Design review of a minibinder against a bacterial nucleotidyltransferase domain protein

The target was a bacterial polymerase beta nucleotidyltransferase domain-containing protein, and the sequence used may represent a single domain of it.

Target sequence: MTFGLNTAQTQILQSIFKKHLKTGVVIVYGSRVKDTYTKYSDIDLTLKETHLSLHQVEDLIDNIIESDFPYLCDIQLFENINNPSLLEHIDRMGEVFYRGDHNE

Starting design, an 80-residue minibinder: SMLEDYYQMLGAILREVGHDLSLAELQAIENEADVDRVVAEVVRQRPLTPDERAKLRRKLLNKVKMINVQKRKDAAAAAQ

A model of the two together, with the target as the first chain:
Amino acid sequence: MTFGLNTAQTQILQSIFKKHLKTGVVIVYGSRVKDTYTKYSDIDLTLKETHLSLHQVEDLIDNIIESDFPYLCDIQLFENINNPSLLEHIDRMGEVFYRGDHNE
Amino acid sequence: SMLEDYYQMLGAILREVGHDLSLAELQAIENEADVDRVVAEVVRQRPLTPDERAKLRRKLLNKVKMINVQKRKDAAAAAQ
């Protein structure tokens, strides 16, 4: 299991990202990359270079909530993160979960 | 159950900001208006920065949405 997700859970989430992302990447950070998560921990995700508006991010989150994916995804635009400690953590430990169709 | 777990998570979000609700009070949080009322109550008891308030609101609203979806799934399963 990668990031505490089985294959079916991973496929649900990646299928949704495929519908919403034309470019950029989805990066996992937080407890799921520190190996400190519990059975019901949120999944911390950041979207880098996706060019999504905040409204489009909310639509993405709503689609995840309506799916069979069992965890809450806490999604932020990378370009909106100003916390230096969080940026350092993402840089050091963040892992790419999904790449958009037009990889640059 | 998944619903019981989700209410525990909802309670945990609020306990992190010092707002301890009973299960019955958590179950009364059903929609965006209820979330906004709870956030206002939290802010009245302790100051939050605008960013902290927005994050709290976002987490509560999304968890309530997940609870509502799970209620629909459970109802559909019981009807079969």

The site on the target comprised a helical stretch (I61, D62, I65, E66), a loop running from S67 to L72, the strand residue D74, and the loop residues Y40 and D42. It combined acidic side chains with nonpolar surface from Y40, I65, P70, Y71 and L72.

In helix 1 of the starting binder, D5 and M9 lay against target Y40, and Y6 hydrogen-bonded to the backbone of target P70. In helix 4, N62, K63, M66 and V69 covered the nonpolar surface, while K65, R72 and K73 formed salt bridges with target D62, E66 and D68, respectively. All structures and binding outcomes here were estimated by computation, and none was measured.

Step 1. With K65L in place, the binder was predicted to underperform the starting design by a wide margin. The lysine in helix 4 had both paired with target D62 and rested against target I65. Leucine kept the nonpolar contact but could not form the salt bridge, which suggested that the charge was the more valuable part of the side chain.

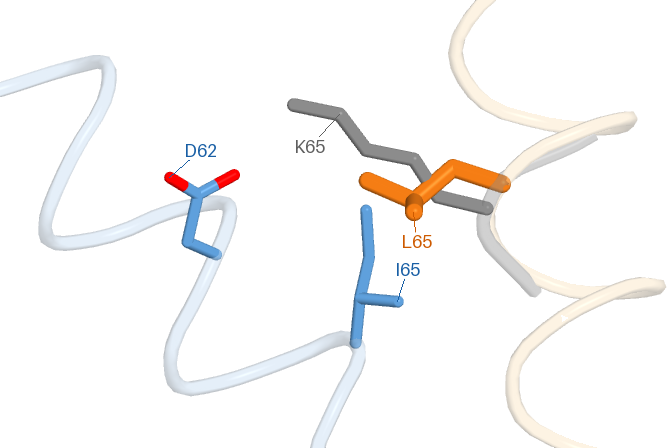
K65L is shown beside target D62 and I65, with the old side chain in gray, the new one in orange and the target's residues in blue. The close-ups each come from a single predicted structure, whose polar contacts are dashed; the text counts only contacts that most of the models share.

Step 2. All told, the K65N variant was expected to bind more weakly than the starting design. Asparagine also stayed against target I65 and gave up the salt bridge to target D62. A short, neutral polar group was apparently no substitute for a positive charge on a long side chain.

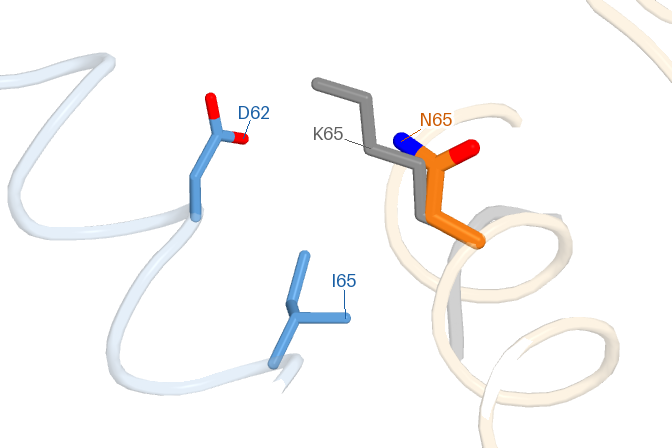
K65N is shown with target D62 and I65.

Step 3. I judged M9V neutral for predicted binding, and the starting design remained the current lead. Methionine in helix 1 had lain against target Y40, whereas the shorter valine only grazed it. That packing therefore seemed to contribute little by itself.

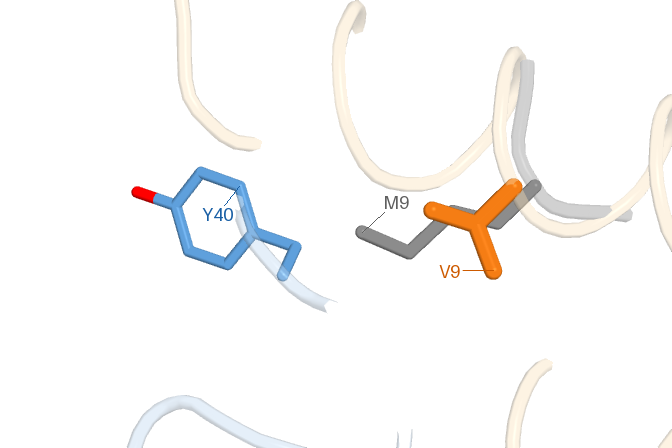
M9V is shown next to target Y40.

Step 4. For M9Q, predicted affinity went up, and the variant became the current lead. Glutamine, similar to methionine in length, preserved the contact with target Y40, and binder K59 gained one with target L72. An amide may have suited this loop, with its available backbone groups, better than a thioether, although no new hydrogen bond appeared at this step.

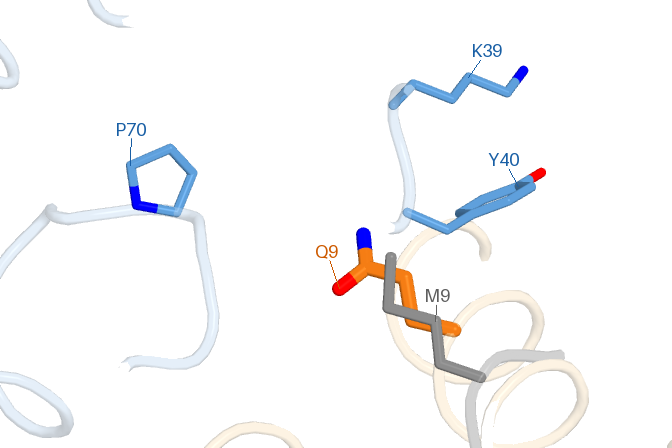
M9Q is shown among target K39, Y40 and P70.

Step 5. The N62D variant looked like neither a better nor a worse binder than the current lead in the predictions, and it was not kept. Aspartate in helix 4 sat against target I65 and L72 just as asparagine had. The salt bridge from binder R58 to target D74 disappeared, and the contacts did not explain why that carried no evident cost.

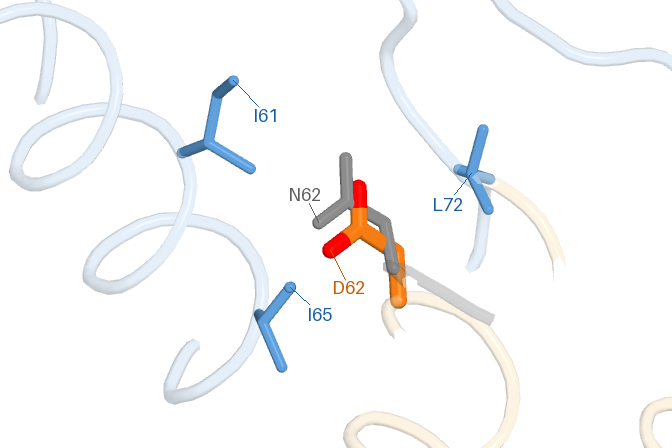
The binder's N62D mutation is shown with target I61, I65 and L72.

Step 6. Modeling suggested that, upon Q9Y, the binder lost affinity for the target, so glutamine stayed. Tyrosine still met target Y40, but the contact between binder K59 and target L72, which had arrived with glutamine, was gone. The bulky ring may have altered how the two helices settled on the site.

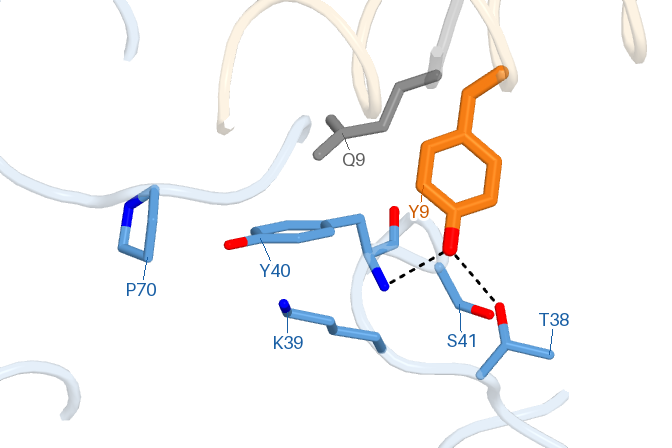
Q9Y is shown with target T38, K39, Y40, S41 and P70.

Step 7. With A75E in place, the binder matched the current lead in predicted binding, and the mutation was set aside. Neither alanine nor glutamate at this helix 4 position made a lasting contact with the target. The added negative charge was probably too far from the acidic site to matter.

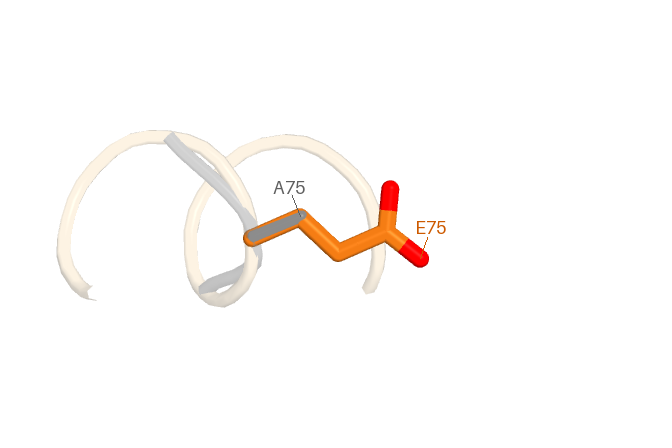
A75E is shown with no target residue near enough to be drawn.

Step 8. Overall, the V69K variant was computed to bind more weakly than the current lead. Lysine kept valine's contact with target E66 and added hydrogen bonds to the backbone of target I65 and S67. However, binder K73, one turn along helix 4, lost its own bond to the S67 backbone. The two lysines may have competed for the same spot, so the new bonds brought no net benefit.

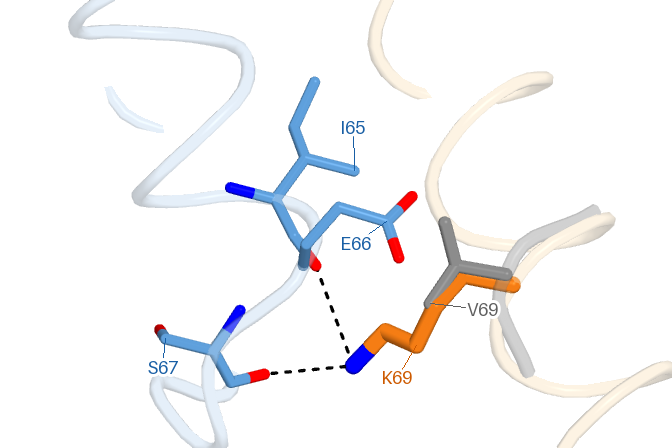
V69K is shown against target I65, E66 and S67.

Step 9. I counted K55E a heavy loss for predicted binding. This helix 4 lysine had only brushed target D74, and glutamate made no stable contact. Binder K59 lost its salt bridge to target D42, which binder K63 took over, and both lysines came away from target L72. A negative charge near target D74 was probably repelled and may have drawn K59 out of position, so even a marginal residue could matter greatly.

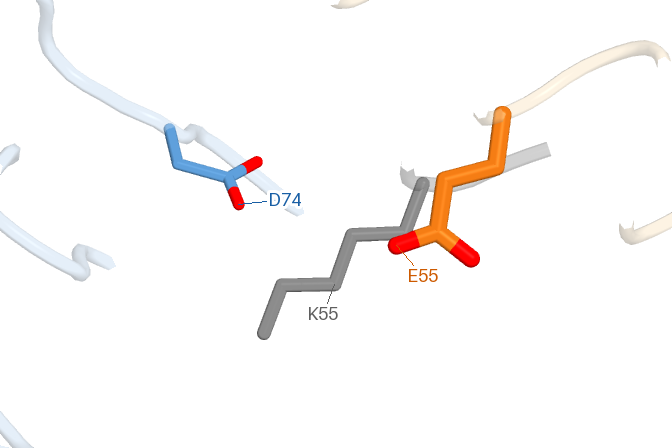
K55E is shown near target D74.

Step 10. Predicted affinity rose with K65R, which joined M9Q in the current lead. Arginine retained both the salt bridge to target D62 and the packing against target I65. Elsewhere, binder Q9 gained a hydrogen bond to the backbone of target P70, while binder N62 and K63 stopped packing against target L72. Together with the leucine and asparagine results, this pointed to a need for positive charge here, with arginine's broader, longer-reaching group perhaps meeting the carboxylate more easily.

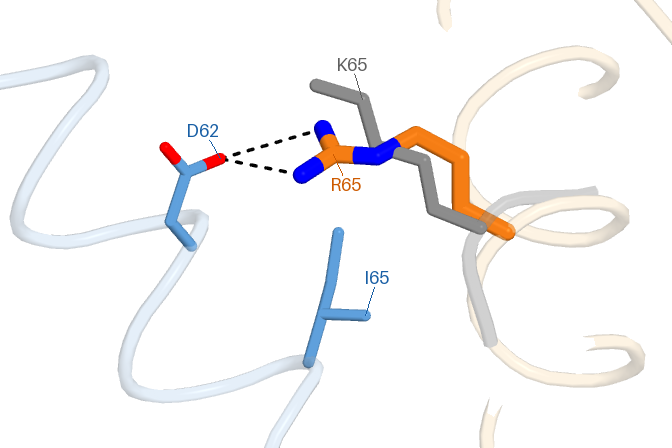
K65R is shown alongside target D62 and I65.

Step 11. The Y6F variant looked like a better binder than the current lead in the modeling, and it was carried forward. Both rings lay against target P70 from helix 1, and by this stage tyrosine no longer made its original backbone hydrogen bond. Removing a hydroxyl that lacked a partner on the target plausibly made the ring easier to bury against proline.

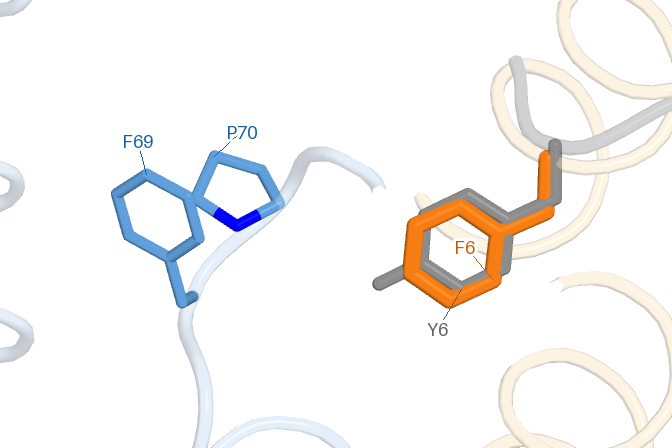
Y6F is shown with target F69 and P70.

Step 12. Modeling indicated that R58H cost the binder a great deal of affinity. Arginine in helix 4 had formed a salt bridge with target D74, whereas the shorter, mostly neutral histidine only skimmed target E58. Loss of charge and reach was the likely cause. Since the same bridge had vanished harmlessly in step 5, arginine's general attraction to the acidic surface may have mattered beyond that one pairing.

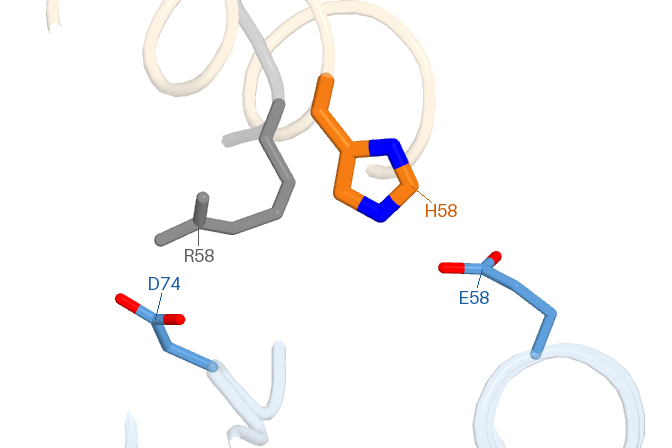
The binder's R58H mutation is shown with target E58 and D74.

Step 13. With M66L in place, the binder fell far behind the current lead in predicted binding. Methionine had stretched from helix 4 across target I65, Y71 and L72, but leucine reached only L72, and the binder shifted on the target. Binder M2 and D5 picked up target Y40, and binder N62 picked up target L72. Meanwhile binder F6 left target P70, Q8 left target Y40, and Q9 lost its hydrogen bond to the P70 backbone. The flexible, unbranched methionine appeared to anchor the whole arrangement.

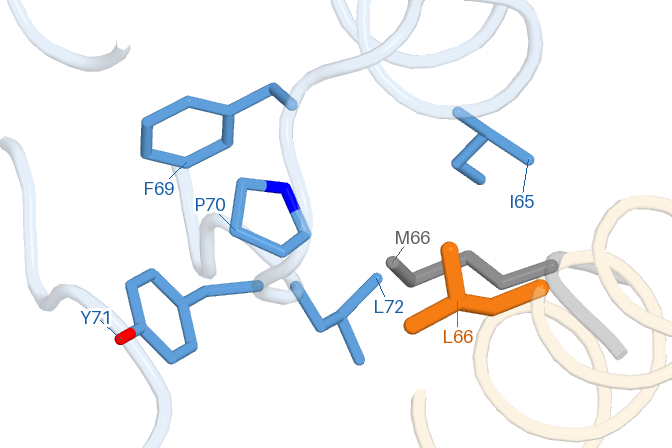
M66L is shown among target I65, F69, P70, Y71 and L72.

Step 14. All told, the K59Y variant was predicted to bind far more weakly than the current lead. Tyrosine in helix 4 kept the contacts with target D42, L72 and D74 and hydrogen-bonded to both aspartates, but the salt bridge to D42 was lost. Binder N62 gained contact with target L72, and binder K73 lost a hydrogen bond to the backbone of target E66. Between two carboxylates, neutral hydrogen bonds seemed a poor exchange for a positive charge.

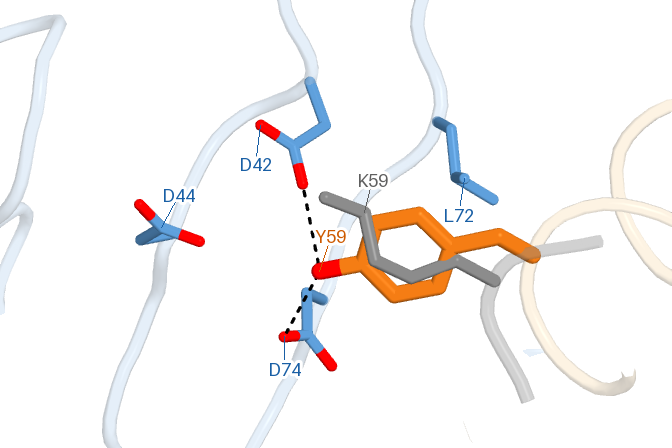
K59Y is shown with target D42, D44, L72 and D74.

Step 15. I rated K63W a large setback for predicted binding. The helix 4 lysine had scarcely reached target Y71 and L72, while tryptophan settled against L72, as did binder N62. The hydrogen bond from binder Q9 moved from the backbone of target P70 to that of target Y40. The large ring may have crowded the loop and displaced Q9 from a more useful position.

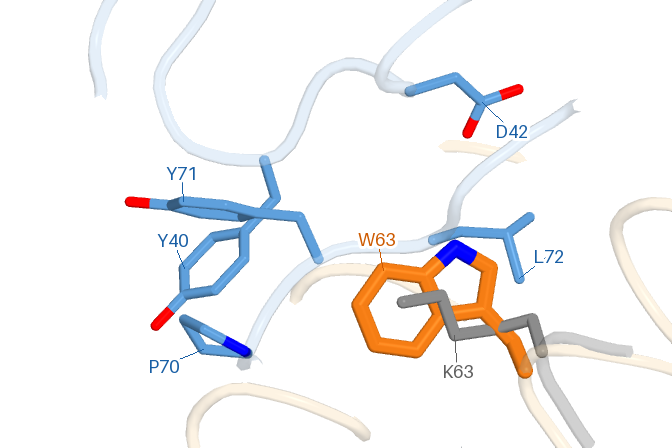
K63W is shown amid target Y40, D42, P70, Y71 and L72.

Step 16. For K55H/K63L, computed affinity went up, and both helix 4 mutations entered the current lead. Histidine packed against target D74 and hydrogen-bonded to it, where lysine had made only glancing contact. Leucine, like the lysine it replaced, hardly met target L72. Binder D5 gained contact with target Y40, and binder Q9 gained contact with target Y71 and a hydrogen bond to the backbone of target L72. Neither mutation was tried alone, so the gain could not be assigned to either.

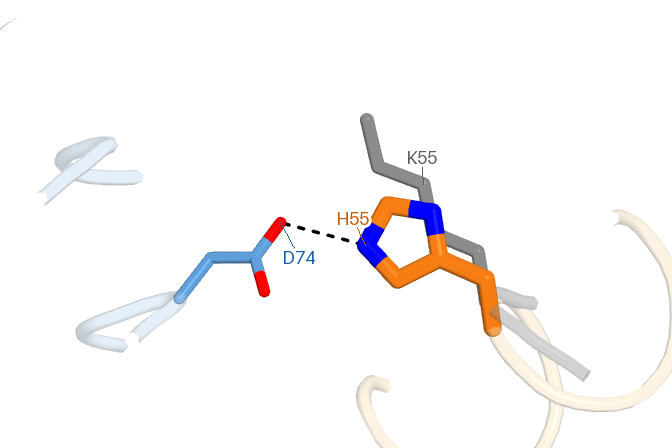
K55H is shown beside target D74.

The best design overall was the lead from step 16, carrying Y6F/M9Q/K55H/K63L/K65R. It was predicted to bind far better than the starting design, and its interface was modeled with confidence.

Final sequence: SMLEDFYQQLGAILREVGHDLSLAELQAIENEADVDRVVAEVVRQRPLTPDERAHLRRKLLNLVRMINVQKRKDAAAAAQ

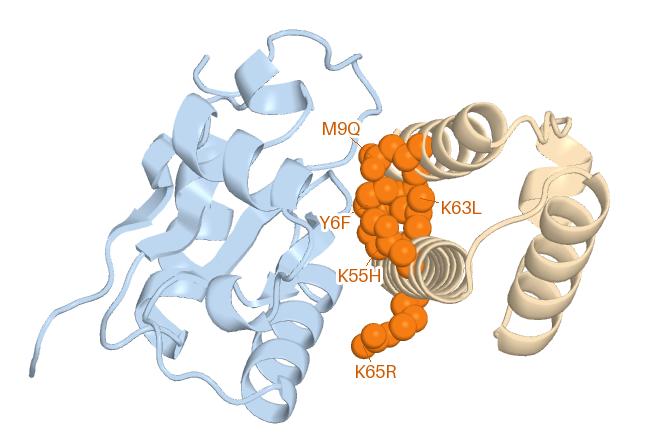
The whole final complex is shown with the target in pale blue, the binder in pale orange and the side chains that differ from the start as orange spheres.

The predictions favored a binder whose helix 4 met the target's acidic residues with long, positive side chains. The clearest cases were binder K59 at target D42, binder R58 near target D74, and binder position 65 at target D62, where arginine did best. Binder R72 and K73 paired with target E66 and D68 but were never varied. Amid these charges, binder M66 covered target I65, Y71 and L72, flanked by the compact N62 and V69. Histidine at binder position 55 and leucine at 63 were favored as a pair. On helix 1, the predictions preferred phenylalanine at position 6 against target P70, and glutamine at 9, where it could rest on target Y40 and Y71 and hydrogen-bond to the loop backbone.

The predictions argued against removing the positive charge at binder positions 58, 59 or 65, placing an acid at 55, or exchanging methionine for leucine at 66. They also disfavored large aromatic rings at 9 or 63 and a lysine at 69. Added hydrogen bonds or packing did not improve predicted binding when they came with the loss of a key salt bridge or the backbone bonds of binder Q9 or K73.